# Fitting a minibinder to a DUF2690 domain-containing protein

The site on this DUF2690 domain-containing protein mixes aromatic and sulfur-containing side chains with arginines and acidic residues. A two-helix minibinder must cover the nonpolar surface while giving polar groups partners to replace the water it displaces.

Target sequence: MDMRCGADPATVAAHRTAGGAWMELRHSEECGASWARMWGTRIGDRIELTVSGGGRGDRGGGTRTAEVEDDIDAESYVYTPMAATGPGSVVRACFRPAADGRRECFDGRVD

Starting binder: SKEEIKQAILAALEAALDAVSIKYYKLLTAKGLSKKEKARLEREKRRKMRILKIKYMIIARAP

This is the structural model for those sequences.
Amino acid sequence: MDMRCGADPATVAAHRTAGGAWMELRHSEECGASWARMWGTRIGDRIELTVSGGGRGDRGGGTRTAEVEDDIDAESYVYTPMAATGPGSVVRACFRPAADGRRECFDGRVD
Amino acid sequence: SKEEIKQAILAALEAALDAVSIKYYKLLTAKGLSKKEKARLEREKRRKMRILKIKYMIIARAP
Repeated sequence: MDMRCGADPATVAAHRTAGGAWMELRHSEECGASWARMWGTRIGDRIELTVSGGGRGDRGGGTRTAEVEDDIDAESYVYTPMAATGPGSVVRACFRPAADGRRECFDGRVD
Repeated sequence: SKEEIKQAILAALEAALDAVSIKYYKLLTAKGLSKKEKARLEREKRRKMRILKIKYMIIARAP
């Protein structure tokens, strides 16, 4: 494994949902990529990661998603797939609760 | 203490999941990957992450 890519990811932003779950936006400078992770969730909770450009017009494309599928997920961490990001990218995570509740979104800026 | 040990186990799980996620990002962004190979790698990643979650939860719940 390349120690640089795996050695030093950083938290860009964090958010606690109304229902008590936590979300973090994470970035690896060496991989040039970002992802979201969540914990303290319930089965059926979902998280969506989107990227917008920081003035370059390259956004990495698409929405990355993850869902809490069972109690193993709910008692641990759930990760979205990683998306390409660089300096100036804005990453957004949106939480969709399984139960009644509003979608909650927050942003983080890379770099 | 019991809580400190549990938190250390969860931190180790977190680090292990980070490492798997990063490894498969490198593999999935390699040039020349077919659609079938991308799908295989994504399934393999999901399987490895799930095995880690189960392993660490068993350790955390051990008497």

All structures and binding effects described here are computed rather than measured. Each mutant is made from and compared with the baseline, the best design so far.

## E14->Y + A19->I + I22->L

On the binder's first helix, E14 forms a salt bridge with target R37 and contacts Y77 and Y79, but lies near the target's acidic E24. Binder A19 has no steady contact, while I22 touches target C5, G6 and M82. With these substitutions, would predicted binding suffer?

Prediction: Yes, it would, so the baseline stays. Binder Y14 hydrogen-bonds to target R37, and binder D18 loses its salt bridge to that arginine. Binder L22 additionally reaches target C31 and W35, while position 19 still lacks a partner. Lost charge pairing may contribute, but no substitution can be singled out.

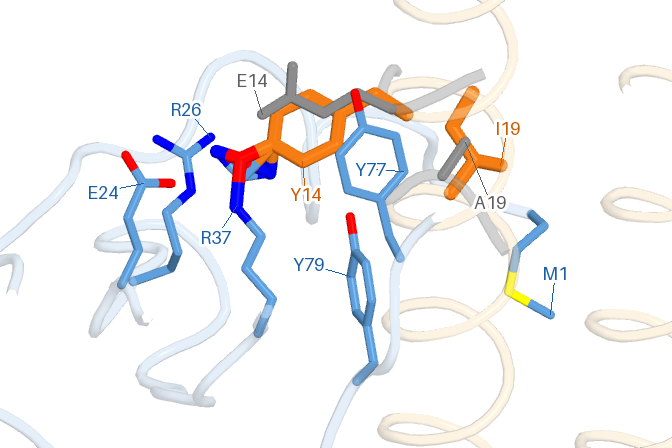
E14->Y and A19->I near target R37, Y77 and Y79, with old side chains gray, new ones orange and target residues blue. These views use one predicted model apiece and draw its polar contacts as dashes; the text goes by what most predictions agree on, which may be fewer bonds.

## I22->H

Binder I22 rests against target C5, G6 and M82. Is the histidine mutant expected to bind more tightly or more loosely?

Prediction: More tightly, and it becomes the baseline. Binder H22 keeps those neighbors, adds target C31 and W35, and hydrogen-bonds to the target backbone at C5. A polar ring plausibly suits this mix of backbone and nonpolar surface, although contacts also shift elsewhere.

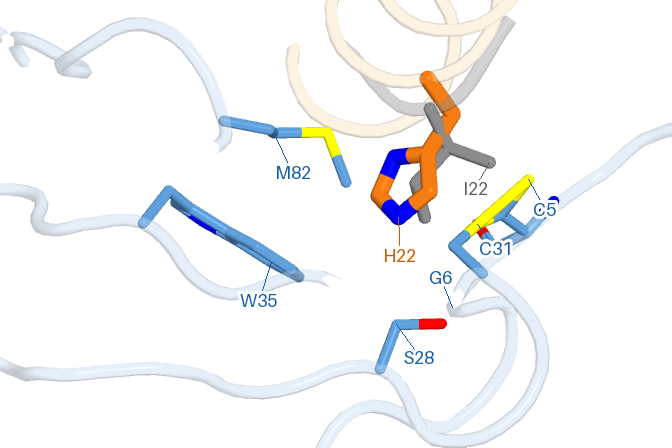
I22->H beside target C5, C31, W35 and M82.

## Y25->K

Binder Y25, on the first helix, covers target C31, A33 and M82. Does lysine do anything to modelled binding?

Prediction: Yes, it weakens it greatly, and tyrosine stays. No reliable bound arrangement emerges, so new contacts are unknown. A charged, flexible chain probably cannot replace a broad ring on this nonpolar patch.

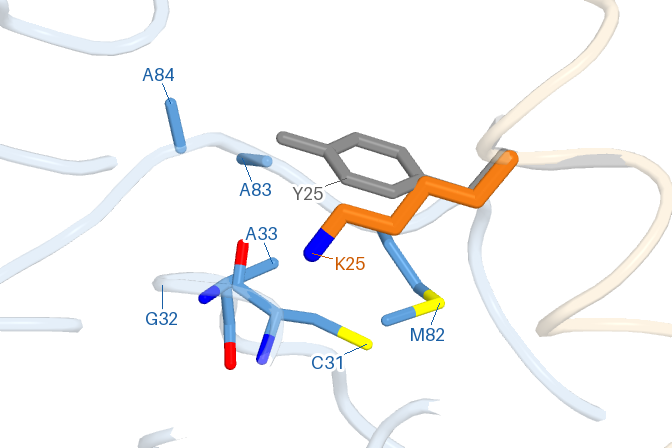
Y25->K laid onto the baseline's pose, near target C31, A33 and M82.

## E14->Q

Binder E14 now pairs with target R26 and R37 and touches Y77. Would glutamine compromise the predicted hold?

Prediction: No, the hold tightens, and Q14 is carried forward. It hydrogen-bonds to target R37 and Y77 and makes a backbone hydrogen bond with Y79. Binder L13 regains contact with target Y77, while binder H22 loses its hydrogen bond. A neutral amide may be cheaper to remove from water than a carboxylate.

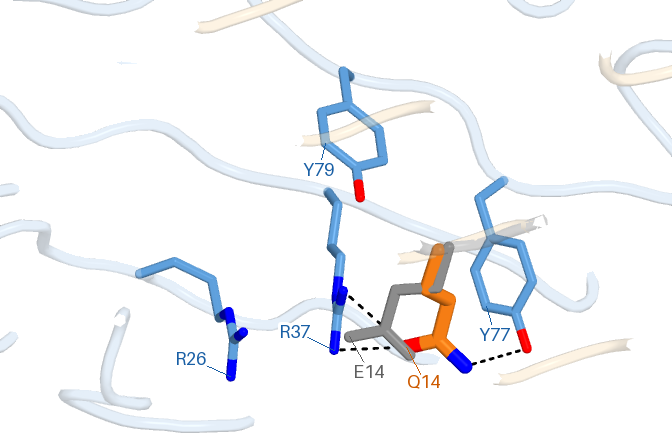
E14->Q beside target R26, R37, Y77 and Y79.

## Q14->L

Binder Q14 hydrogen-bonds with target R37, Y77 and Y79. Would leucine tighten or loosen the computed grip?

Prediction: Neither, and glutamine stays. Leucine lies against target R37 and Y77 without hydrogen bonds, suggesting that those bonds add little or that nonpolar contact compensates.

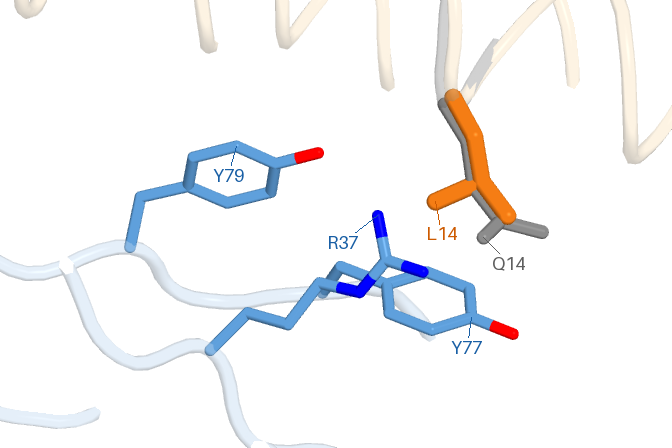
Q14->L beside target R37, Y77 and Y79.

## S21->D

Binder S21, on the first helix, only grazes target Y79 and M82. If it became aspartate, would predicted binding suffer?

Prediction: Yes, severely, so serine stays. Aspartate presses closer to both residues, and binder H22 regains its hydrogen bond to target C5. The likely cost is burying an unpaired charge against aromatic and nonpolar side chains.

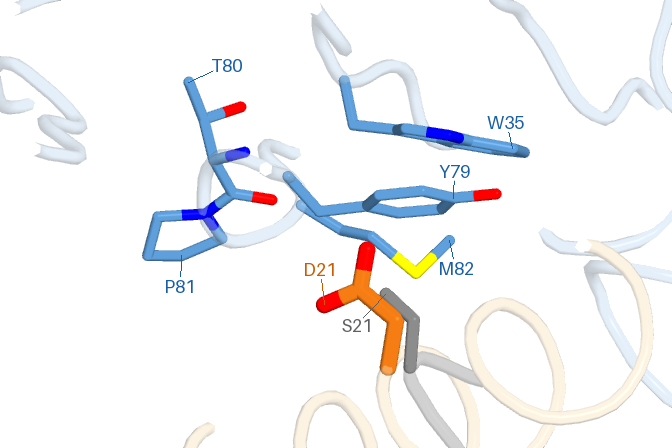
S21->D beside target W35, Y79 and M82.

## D18->T

Binder D18, on the first helix, touches and hydrogen-bonds to target Y79. Is the threonine mutant expected to bind more tightly or more loosely?

Prediction: Far more loosely, so aspartate stays. Threonine keeps the hydrogen bond and meets target G6 and W35, which binder H22 no longer touches. Removing a negative charge near target R26 and R37 may matter, even though this baseline shows no steady salt bridge there.

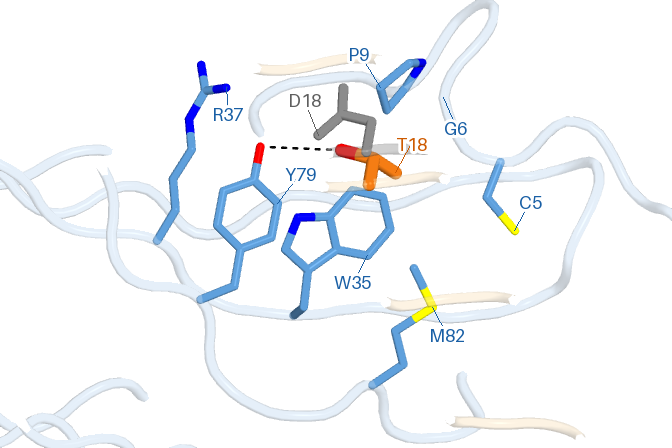
D18->T beside target G6, W35, R37 and Y79.

## K48->E

Binder K48, on the second helix, has no lasting contact with the target. Does reversing its charge do anything to modelled binding?

Prediction: Not really, and lysine stays. Glutamate also finds no partner, presumably because this position lies outside the interface.

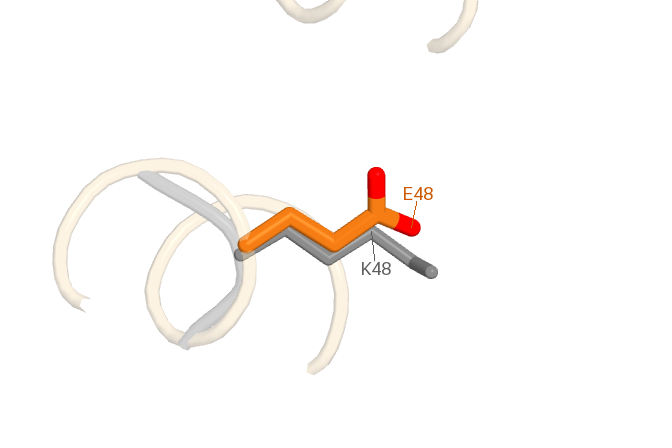
K48->E, with no target residue close enough to draw.

## D18->Y

Binder D18 offers a small, charged hydrogen-bond partner to target Y79. Would tyrosine compromise the predicted hold?

Prediction: Yes, badly, and the baseline stands. The mutant cannot be placed reliably on the target. Bulk may contribute, but both threonine and tyrosine remove the charge, suggesting that the carboxylate matters.

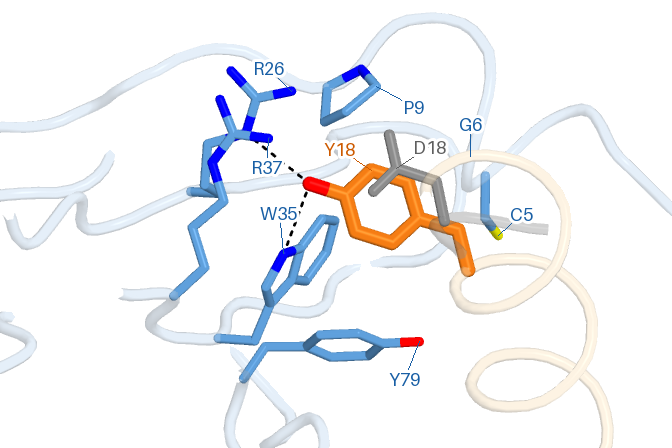
D18->Y with target R26, W35, R37 and Y79.

## H22->I + R46->K + P63->V

Binder H22 touches target C5, G6, C31, W35 and M82. The binder's second-helix R46 and terminal P63 have no steady partners. Would these substitutions tighten or loosen the computed grip?

Prediction: Tighten it, and all three enter the baseline. The restored I22 touches target C31 and M82, binder K46 forms a salt bridge with target E69, and binder V63 remains unengaged. Binder Q14, M49 and R50 gain packing against target R37, Y79 and I72, respectively. Histidine beats isoleucine as a single substitution in the starting design, so the benefit may come from elsewhere, perhaps the salt bridge, but no substitution is isolated here.

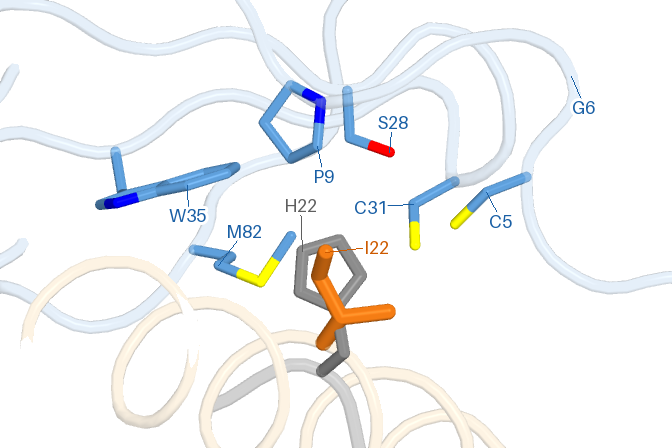
H22->I beside target C5, C31, W35 and M82.

## I22->L + Y25->V + K53->H

Binder I22 and Y25 together cover target C31, A33 and M82. Binder K53, on the second helix, pairs with target D73, touches I72 and S76, and hydrogen-bonds to the Y77 backbone. With all three replaced, would predicted binding suffer?

Prediction: Yes, greatly, and none is kept. No dependable complex emerges. Losing the ring at position 25 could suffice, as Y25->K suggests, but the other substitutions may contribute.

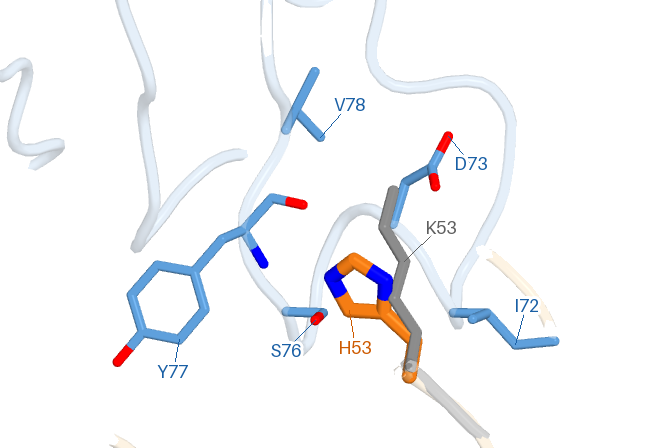
K53->H laid onto the baseline's pose, near target I72, D73, S76 and Y77.

## L13->K

Binder L13, on the first helix, leans against target Y77. Is the lysine mutant expected to bind more tightly or more loosely?

Prediction: More loosely, so leucine stays. Lysine still touches the ring, but binder Q14 loses its packing against target R37 and its backbone hydrogen bond with target Y79. Binder R50 also leaves target I72. Leucine's nonpolar branch may seat the helix better.

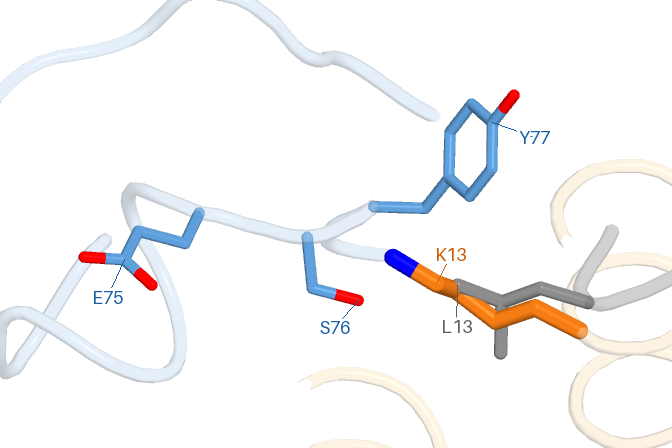
L13->K beside target E75, S76 and Y77.

## R50->E

Binder R50, on the second helix, forms a salt bridge with target D70 and touches I72. Does glutamate do anything to modelled binding?

Prediction: Yes, it weakens it, and arginine stays. Both interactions vanish, and the new carboxylate sits near target D70, where repulsion is likely.

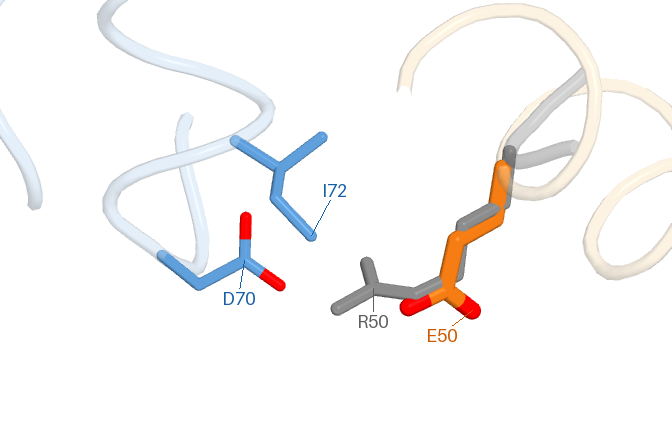
R50->E beside target D70 and I72.

## Q14->G

Binder Q14 lies against target R37 and Y77, hydrogen-bonding with both and with Y79. Would glycine compromise the predicted hold?

Prediction: No, it stays about the same, and glutamine is retained. Glycine makes backbone hydrogen bonds with target R37 and Y79. Binder L10 gains contacts with target W39 and Y77, and binder L13 with target S76, while binder K46 loses its salt bridge. These neighboring gains may offset the missing side chain.

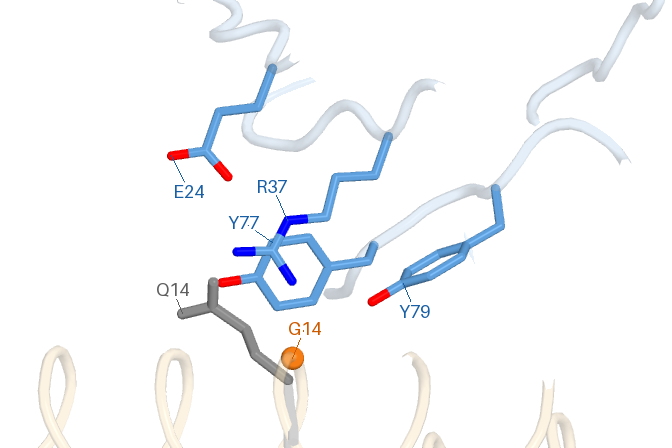
Q14->G beside target E24, R37, Y77 and Y79.

## Q14->E

Binder Q14 meets target R37 and Y77 with a neutral amide. Would restoring glutamate tighten or loosen the computed grip?

Prediction: Loosen it, so glutamine stays. Glutamate forms a salt bridge with target R37 and hydrogen-bonds to Y77, but loses the backbone bond with Y79. Leucine lacks that bond without penalty, so the charge is the likelier problem, perhaps through the cost of shedding water.

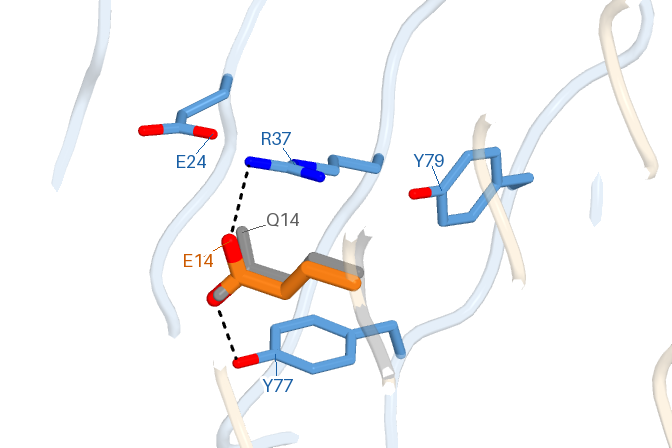
Q14->E beside target E24, R37, Y77 and Y79.

## L17->V

Binder L17, on the first helix, spans target Y77 and Y79. If it became valine, would predicted binding suffer?

Prediction: Yes, greatly, and leucine stays. Valine reaches only target Y79. Binder S21 and M49 lose contact with that ring, and binder K46 loses its salt bridge. The shorter chain probably leaves a gap that unsettles both helices.

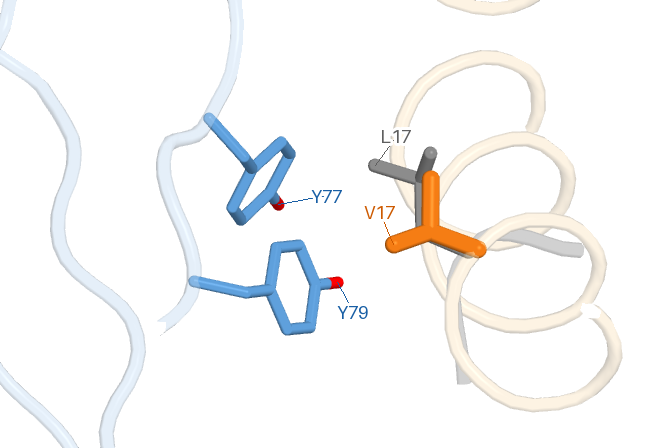
L17->V beside target Y77 and Y79.

## What this target wants from a binder

The best design overall carries E14->Q + R46->K + P63->V. It is predicted to bind far better than the start, with a confidently modelled interface.

Final binder: SKEEIKQAILAALQAALDAVSIKYYKLLTAKGLSKKEKARLEREKKRKMRILKIKYMIIARAV

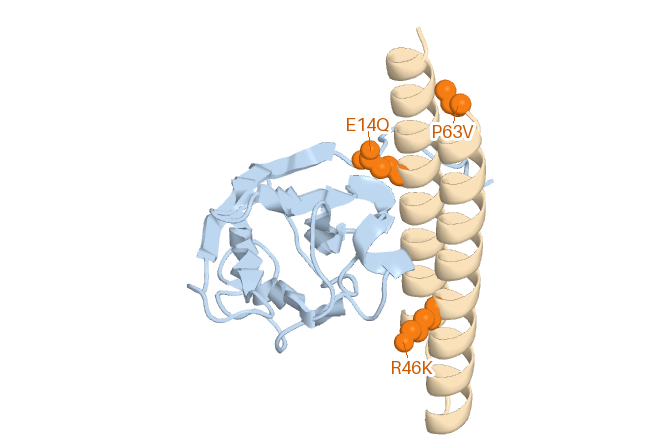
The final complex, with the target pale blue, the binder pale orange and side chains that differ from the start as orange spheres.

On the binder's first helix, the predictions favor leucine at 13 against target Y77, leucine at 17 across target Y77 and Y79, and tyrosine at 25 over target A33 and M82. They favor a small, neutral residue at 21 and aspartate at 18, which pairs with target R26 and R37 in the final complex. Binder position 14 accepts glutamine, leucine or glycine, and 22 accommodates histidine or isoleucine.

On the second helix, the favored design sets binder K46, R50, K53 and R61 opposite target E69, D70, D73 and E75, respectively, although only position 50 is tested alone. Binder M49 adds nonpolar contact with target Y79, as binder I54 and M57 do with target I72.

The predictions disfavor acids at binder positions 14, 21 and 50, lysine at 13 or 25, a shorter chain at 17, and loss of the aspartate at 18.